The target is an HNH domain-containing protein from Eubacteriales.

Target sequence: MLKSCQYCGRIHPKNYDCGRKPKRIKRDTKAYRFHRTQAWQDKSIEIRRRDHYLCQCCIRLMHGTMRKHNYDDLSVHHIVPIAEDYEQRLDDDNLITVCGHHHEMAESGQIDREVLHEIAKEQNEKREMQG

Starting nanobody, numbered sequentially along the chain: EVQLVESGGGLVQPGGSLRLSCAASGSISYIFYMAWYRQAPGKGRELVAGIYSSGRTEYADSVKGRFTISRDNAKNTLYLQMNSLRPEDTAVYYCAFKGYLGSEPNAKEYWGQGTLVTVSS

Predicted structure:
Amino acid sequence: MLKSCQYCGRIHPKNYDCGRKPKRIKRDTKAYRFHRTQAWQDKSIEIRRRDHYLCQCCIRLMHGTMRKHNYDDLSVHHIVPIAEDYEQRLDDDNLITVCGHHHEMAESGQIDREVLHEIAKEQNEKREMQG
Amino acid sequence: EVQLVESGGGLVQPGGSLRLSCAASGSISYIFYMAWYRQAPGKGRELVAGIYSSGRTEYADSVKGRFTISRDNAKNTLYLQMNSLRPEDTAVYYCAFKGYLGSEPNAKEYWGQGTLVTVSS
């Protein structure tokens, strides 16, 4: 029976070695190295620009919003984390600008990933309609 | 606190058209999914059409090419244009919204009370 792999997040045979059975996470991880790359720096700026330098959860008045137009404490969040699926690390549908509060809510599962993906897709569609 | 009200149902002949509307009252902070479901007598409720905030749509196979879902973001209103209606489309049609209230941490589903569509000669 094929199942989603809890380590890589992909569906593959149970006996397939995806090479990612974590025991302990060291400081020098794939995620750590990726965040230092120029490709990430460029993409992060691109996504912040796509999102008008505003928290996309605050602008939608989602729970925990203190003000609608929140430009403080922003970061570009990976909806599916790099550790779960490295291949999505630069996908525009997997990236969203959020404030620290909503970033923590996303990390803790208080905001469904499906919702965050739909927000990212909404932003991508708006950007494309301008072209 | 949030209420969904469907309208536009009625009696129509086979091959006819109807346009359903669903309007939300109350405060919903972010609606990420809106859909029409239907329930014929003695059957379970089934998805007819859905639309995501991104604009992505989905349709039941039985209505593809005949029904069109759309939304008016400014009014938080959902529509279903139903063309080439058939007797098997007879059902109570319900709208459903999935979204967030600012006071609630989790997404919630909201349902209307339904509007009857009858297709018969």

Nothing here was measured in the laboratory: all structures and effects on binding come from computational prediction.

## Candidate 1: Tyr52Phe and Arg56Leu

Mutating the binder's CDR2 with Tyr52Phe and Arg56Leu was predicted to be deleterious. Tyr52 had rested against target Glu118, with which Arg56 formed a salt bridge. The candidate could not be placed reliably, perhaps because removing both a hydroxyl and a positive charge left little to complement this acidic surface.

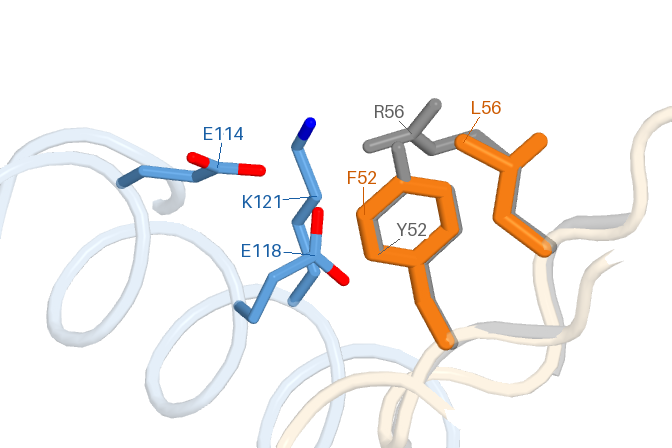
Tyr52Phe and Arg56Leu, overlaid on the parent's pose near target Glu114, Glu118 and Lys121, with old side chains gray, new ones orange and target residues blue. Each close-up shows one of several predicted models, with close polar atoms joined by dashes; the text follows the consensus of the predictions, so the two can differ.

## Candidate 2: Ser53Lys

With Ser53Lys in CDR2, the nanobody was expected to be a weaker binder. The serine had hydrogen-bonded to target Glu122. Lysine might seem a natural partner for glutamate, but no convincing pose emerged, suggesting that it was too long for the space.

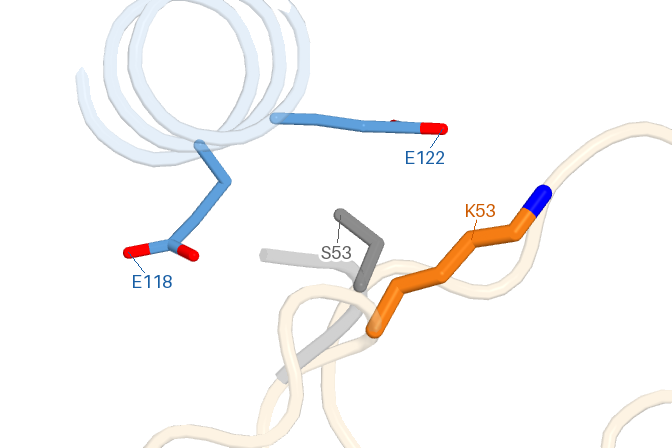
Ser53Lys beside target Glu118 and Glu122.

## Candidate 3: Gly102Leu

Gly102Leu, in CDR3, was predicted to be beneficial. The glycine's backbone hydrogen bond to target His63 disappeared, as did the contact between binder Tyr30 and target Val115, but the leucine packed against target Leu61. That hydrophobic pairing apparently outweighed the losses, and this became the parent sequence.

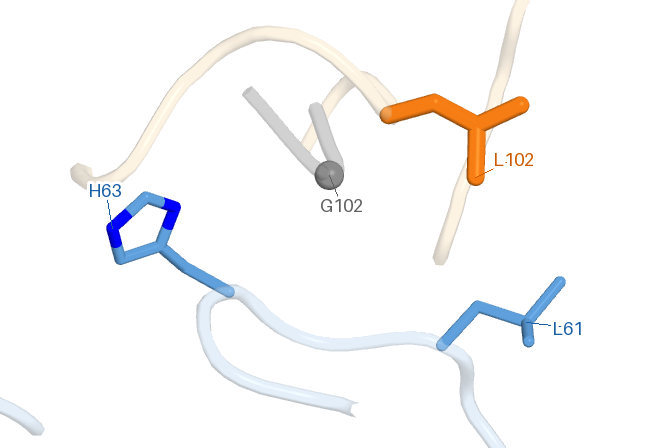
Gly102Leu with target Leu61 and His63.

## Candidate 4: Tyr52Lys and Ser53Asp

A much weaker binder was expected from Tyr52Lys with Ser53Asp. These replaced the ring lying on target Glu118 and the hydroxyl bonded to Glu122, and the pose became uncertain. Aspartate may have repelled the glutamates, though its effect could not be separated from the loss of the ring.

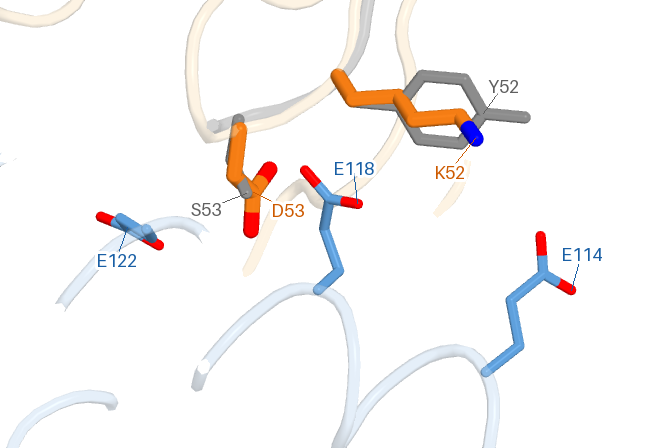
Tyr52Lys and Ser53Asp, overlaid on the parent's pose near target Glu114, Glu118 and Glu122.

## Candidate 5: Leu102Tyr

Leu102Tyr was predicted to be neutral. Tyrosine kept the packing on target Leu61, reached Thr65 and hydrogen-bonded to its backbone, and restored the main-chain bond to His63. Binder Tyr30 also regained target Val115. These extra contacts brought no clear advantage, so leucine stayed.

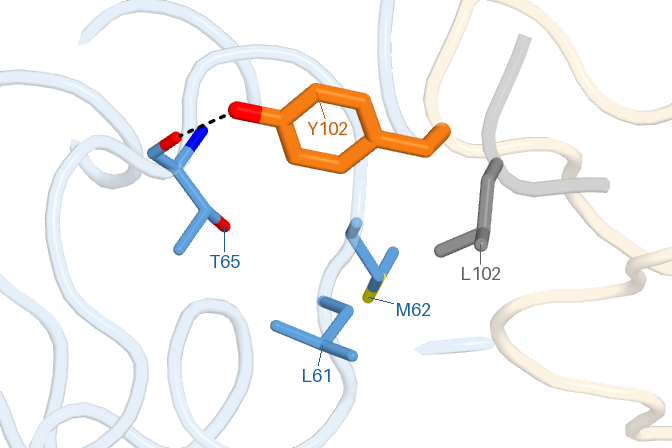
Leu102Tyr among target Leu61, Met62 and Thr65.

## Candidate 6: Tyr30Trp and Leu101Asp

Combining Tyr30Trp in CDR1 with Leu101Asp in CDR3 gave what was expected to be a stronger binder. Tryptophan kept the tyrosine's packing on target Arg60 and Ile119 and its hydrogen bond to Glu122, while also covering Val115. Leu101 had lacked a stable contact, whereas Asp101 bonded backbone to backbone with target His63, to which binder Leu102 now also made a main-chain bond. Either the larger ring or a better-seated loop could have been responsible, and both mutations entered the parent sequence.

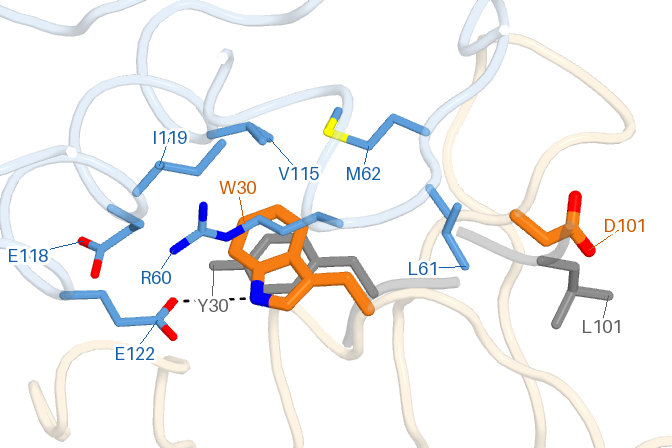
Tyr30Trp and Leu101Asp with target Arg60, Leu61, Met62, Val115, Glu118, Ile119 and Glu122.

## Candidate 7: Glu104Asp and Lys108Tyr

The CDR3 pair Glu104Asp and Lys108Tyr was predicted to be strongly deleterious. Either acid at position 104 only grazed target His63, and neither residue at 108 engaged the target consistently. The contacts offered no explanation.

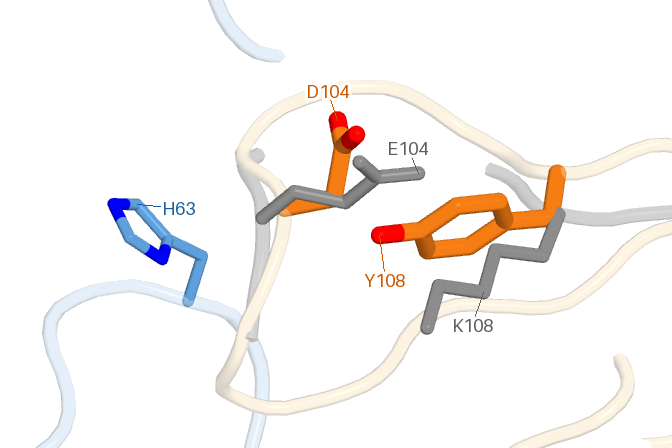
Glu104Asp and Lys108Tyr, shown with target His63.

## Candidate 8: Trp30His

Trp30His was expected to make a far weaker binder. Tryptophan had spanned target Arg60, Val115 and Ile119 and bonded to Glu122; with histidine, no dependable pose was found. The smaller, more polar ring probably could not cover this largely hydrophobic patch as tyrosine and tryptophan had.

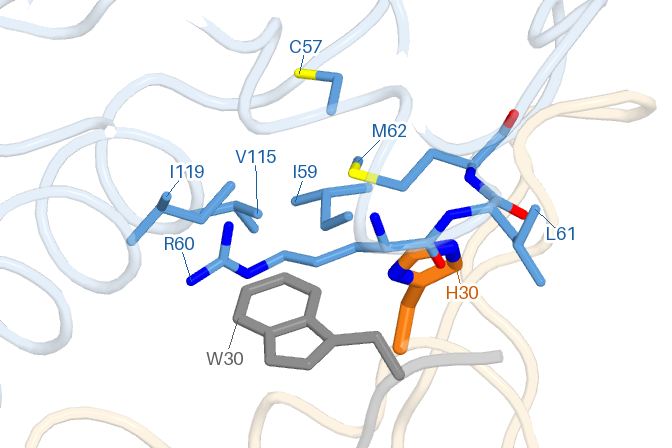
Trp30His, overlaid on the parent's pose amid target residues including Arg60, Met62, Val115 and Ile119.

## Candidate 9: Phe32Trp and Pro105Tyr

Together, Phe32Trp in CDR1 and Pro105Tyr in CDR3 were predicted to be highly deleterious. Trp32 extended the phenylalanine's contact with target Val115 to Glu114 and Glu118, and Tyr105 lay on His63 as proline had. However, binder Ser29 lost its hydrogen bond to the target Leu61 backbone, Asp101 its bond to His63, and Leu102 its packing on Leu61. The added bulk may have nudged the binder off this target loop.

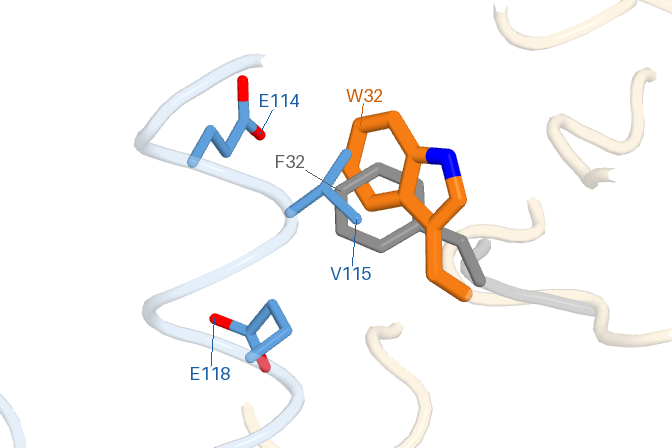
Phe32Trp against target Glu114, Val115 and Glu118.

## Candidate 10: Gly99Ile and Glu104Asp

The nanobody carrying Gly99Ile and Glu104Asp in CDR3 was expected to be a much stronger binder. Position 99 made no lasting target contact before or after, and 104 still only brushed His63. Elsewhere, binder Trp30 gained packing on target Met62, and Leu102 formed a backbone-to-backbone bond with Leu61, which Ser29 largely released.

The effect seemed indirect, perhaps through isoleucine restricting a flexible loop. Glu104Asp had also appeared in candidate 7, with the opposite outcome, but neither mutation was tested alone. Both joined the parent sequence.

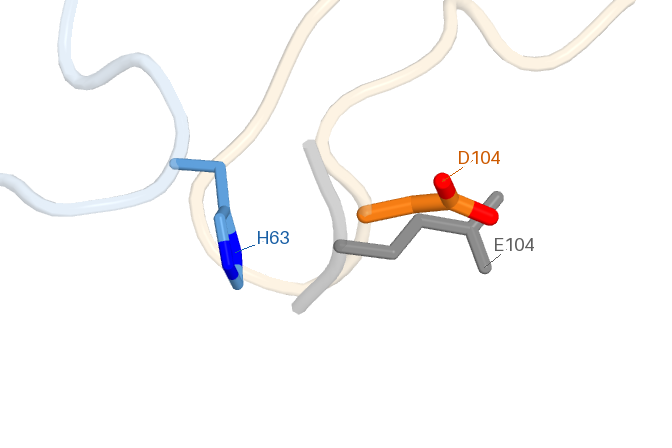
Glu104Asp near target His63.

## Candidate 11: Ser54Asp

For Ser54Asp in CDR2, the prediction was strongly deleterious. Serine had hydrogen-bonded to target Glu118 while fitting against Lys121 and Glu122. The mutant had no trustworthy pose, plausibly because a carboxylate replaced a hydrogen-bond donor between two acids.

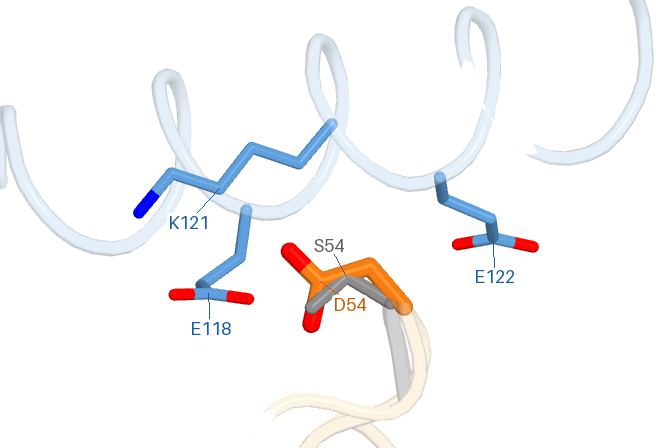
Ser54Asp, overlaid on the parent's pose beside target Glu118, Lys121 and Glu122.

## Candidate 12: Ser54Arg and Pro105Val

Ser54Arg with Pro105Val was expected to yield a considerably weaker binder. In place of serine's hydrogen bond, arginine formed salt bridges with target Glu118 and Glu125, but it also approached the positive Lys121. Valine kept proline's contact with target His63 and added Gln110. Charge repulsion or the loss of proline's rigidity may have outweighed these gains.

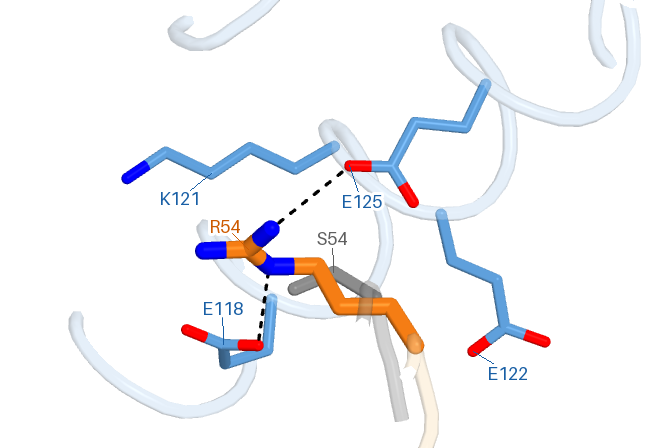
Ser54Arg among target Glu118, Lys121, Glu122 and Glu125.

## Candidate 13: Arg56Lys

Arg56Lys, in CDR2, was predicted to make little difference. Lysine lost the salt bridge to target Glu118 and remained near the like-charged Lys121, so that bridge was probably worth little. The parent sequence kept arginine.

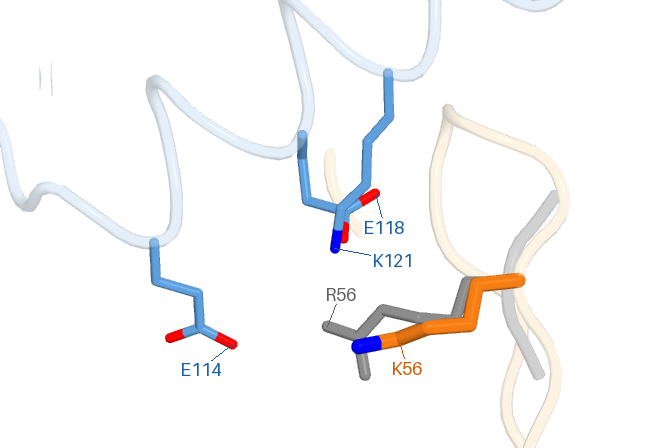
Arg56Lys near target Glu114, Glu118 and Lys121.

## Candidate 14: Ser54Gly and Tyr100Asn

Pairing Ser54Gly with Tyr100Asn in CDR3 was predicted to be severely deleterious. It removed both the hydroxyl bonded to target Glu118 and the ring covering Met62 and Val115, and the binder's position was left unresolved. Either loss could have been responsible.

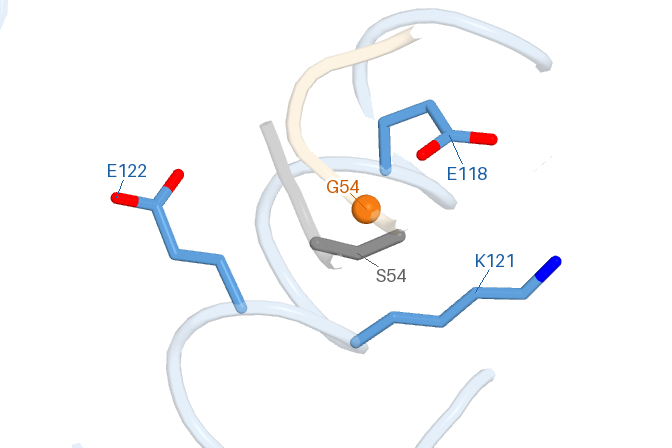
Ser54Gly with target Glu118, Lys121 and Glu122.

## Candidate 15: Phe32Val and Leu102Ala

Phe32Val and Leu102Ala left a nanobody expected to be a much weaker binder. Of the phenylalanine's partners, by now target Glu114, Val115 and Glu118, valine reached only the last. Alanine preserved leucine's backbone bonds but lost its packing on target Leu61 and Thr65. Binder Ser54 also left target Glu122. New contacts from binder Ser29 to target Leu61 and from Ser53 to Glu118 apparently could not replace the lost packing.

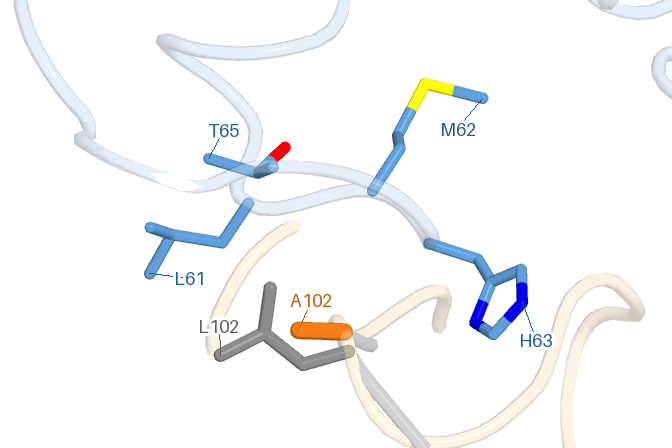
Leu102Ala beside target Leu61, Met62, His63 and Thr65.

## Candidate 16: Asp104Gln and Pro105Leu

A strongly deleterious effect was predicted for Asp104Gln with Pro105Leu. Aspartate had scarcely met target His63, while proline packed against it, and the candidate could not be positioned with confidence. Proline may have held CDR3 in shape, although it was never mutated alone.

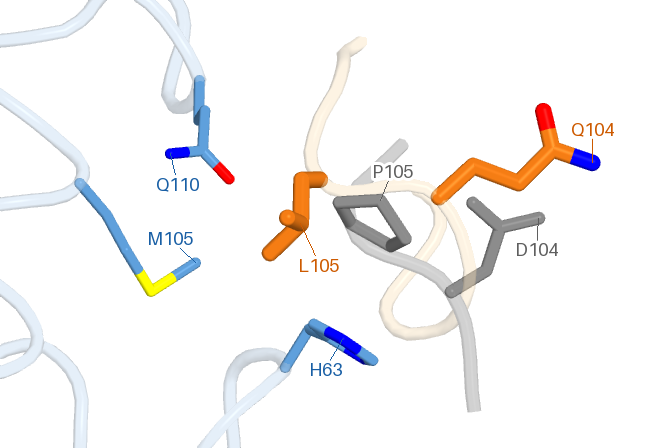
Asp104Gln and Pro105Leu near target His63, Met105 and Gln110.

## Candidate 17: Tyr100Thr

Tyr100Thr was expected to produce a far weaker binder. Threonine hardly reached target Met62 and Val115, which tyrosine had covered. Binder Trp30 lost Met62 as well, though Ser29 regained Leu61. As with asparagine in candidate 14, a small polar side chain seemed unable to fill this hydrophobic site.

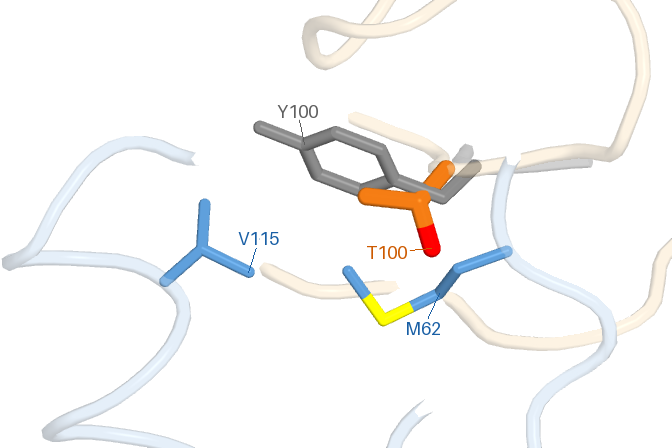
Tyr100Thr facing target Met62 and Val115.

## Candidate 18: Ser29Tyr

Ser29Tyr in CDR1 was predicted to be deleterious. Serine had only skimmed target Arg60 and Leu61, whereas tyrosine packed on Leu61. That added contact did not account for the outcome, and serine was retained.

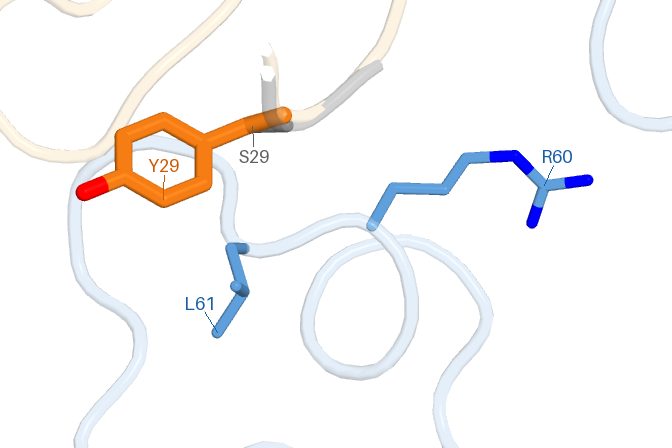
Ser29Tyr beside target Arg60 and Leu61.

## What the target wants from a binder

The best design was candidate 10, carrying Tyr30Trp, Gly99Ile, Leu101Asp, Gly102Leu and Glu104Asp. Its interface was modelled with confidence, and it was expected to be a much stronger binder than the starting nanobody.

Final sequence: EVQLVESGGGLVQPGGSLRLSCAASGSISWIFYMAWYRQAPGKGRELVAGIYSSGRTEYADSVKGRFTISRDNAKNTLYLQMNSLRPEDTAVYYCAFKIYDLSDPNAKEYWGQGTLVTVSS

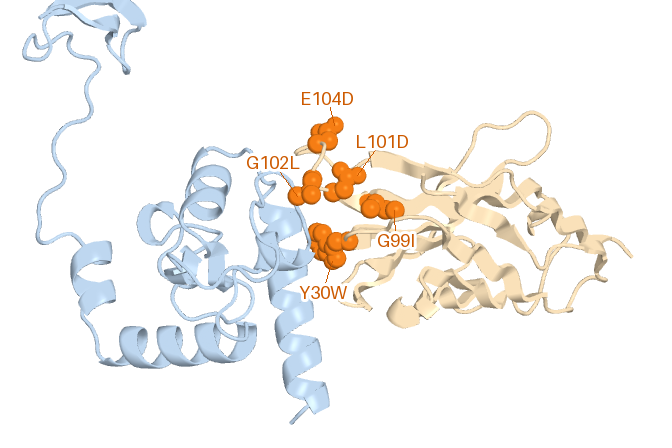
The final complex, with the target pale blue, the binder pale orange and the mutated side chains as orange spheres.

The predictions favored aromatic cover for the target's hydrophobic patch: binder Trp30 on Arg60, Met62, Val115 and Ile119, Tyr100 on Met62 and Val115, and Phe32 on Val115 and the neighboring glutamates. Along the target loop, they favored leucine or tyrosine at binder position 102 against Leu61 and Thr65, backbone bonds from positions 101 and 102, and Pro105 on His63. Ile99 and Asp104 were favored as a pair, despite making almost no contact.

Against the target's acidic helix, the preference was for hydroxyls: binder Tyr52 bonded to Glu114, Ser53 to Glu122 and Ser54 to Glu118. Position 56 accepted arginine or lysine.

The predictions argued against shrinking the side chains at binder positions 30 and 100, charging either CDR2 serine, or putting tyrosine at 29. Changes at 32 and 105 were also disfavored, though only tested alongside other mutations. Extra contacts alone did not reliably make a better design.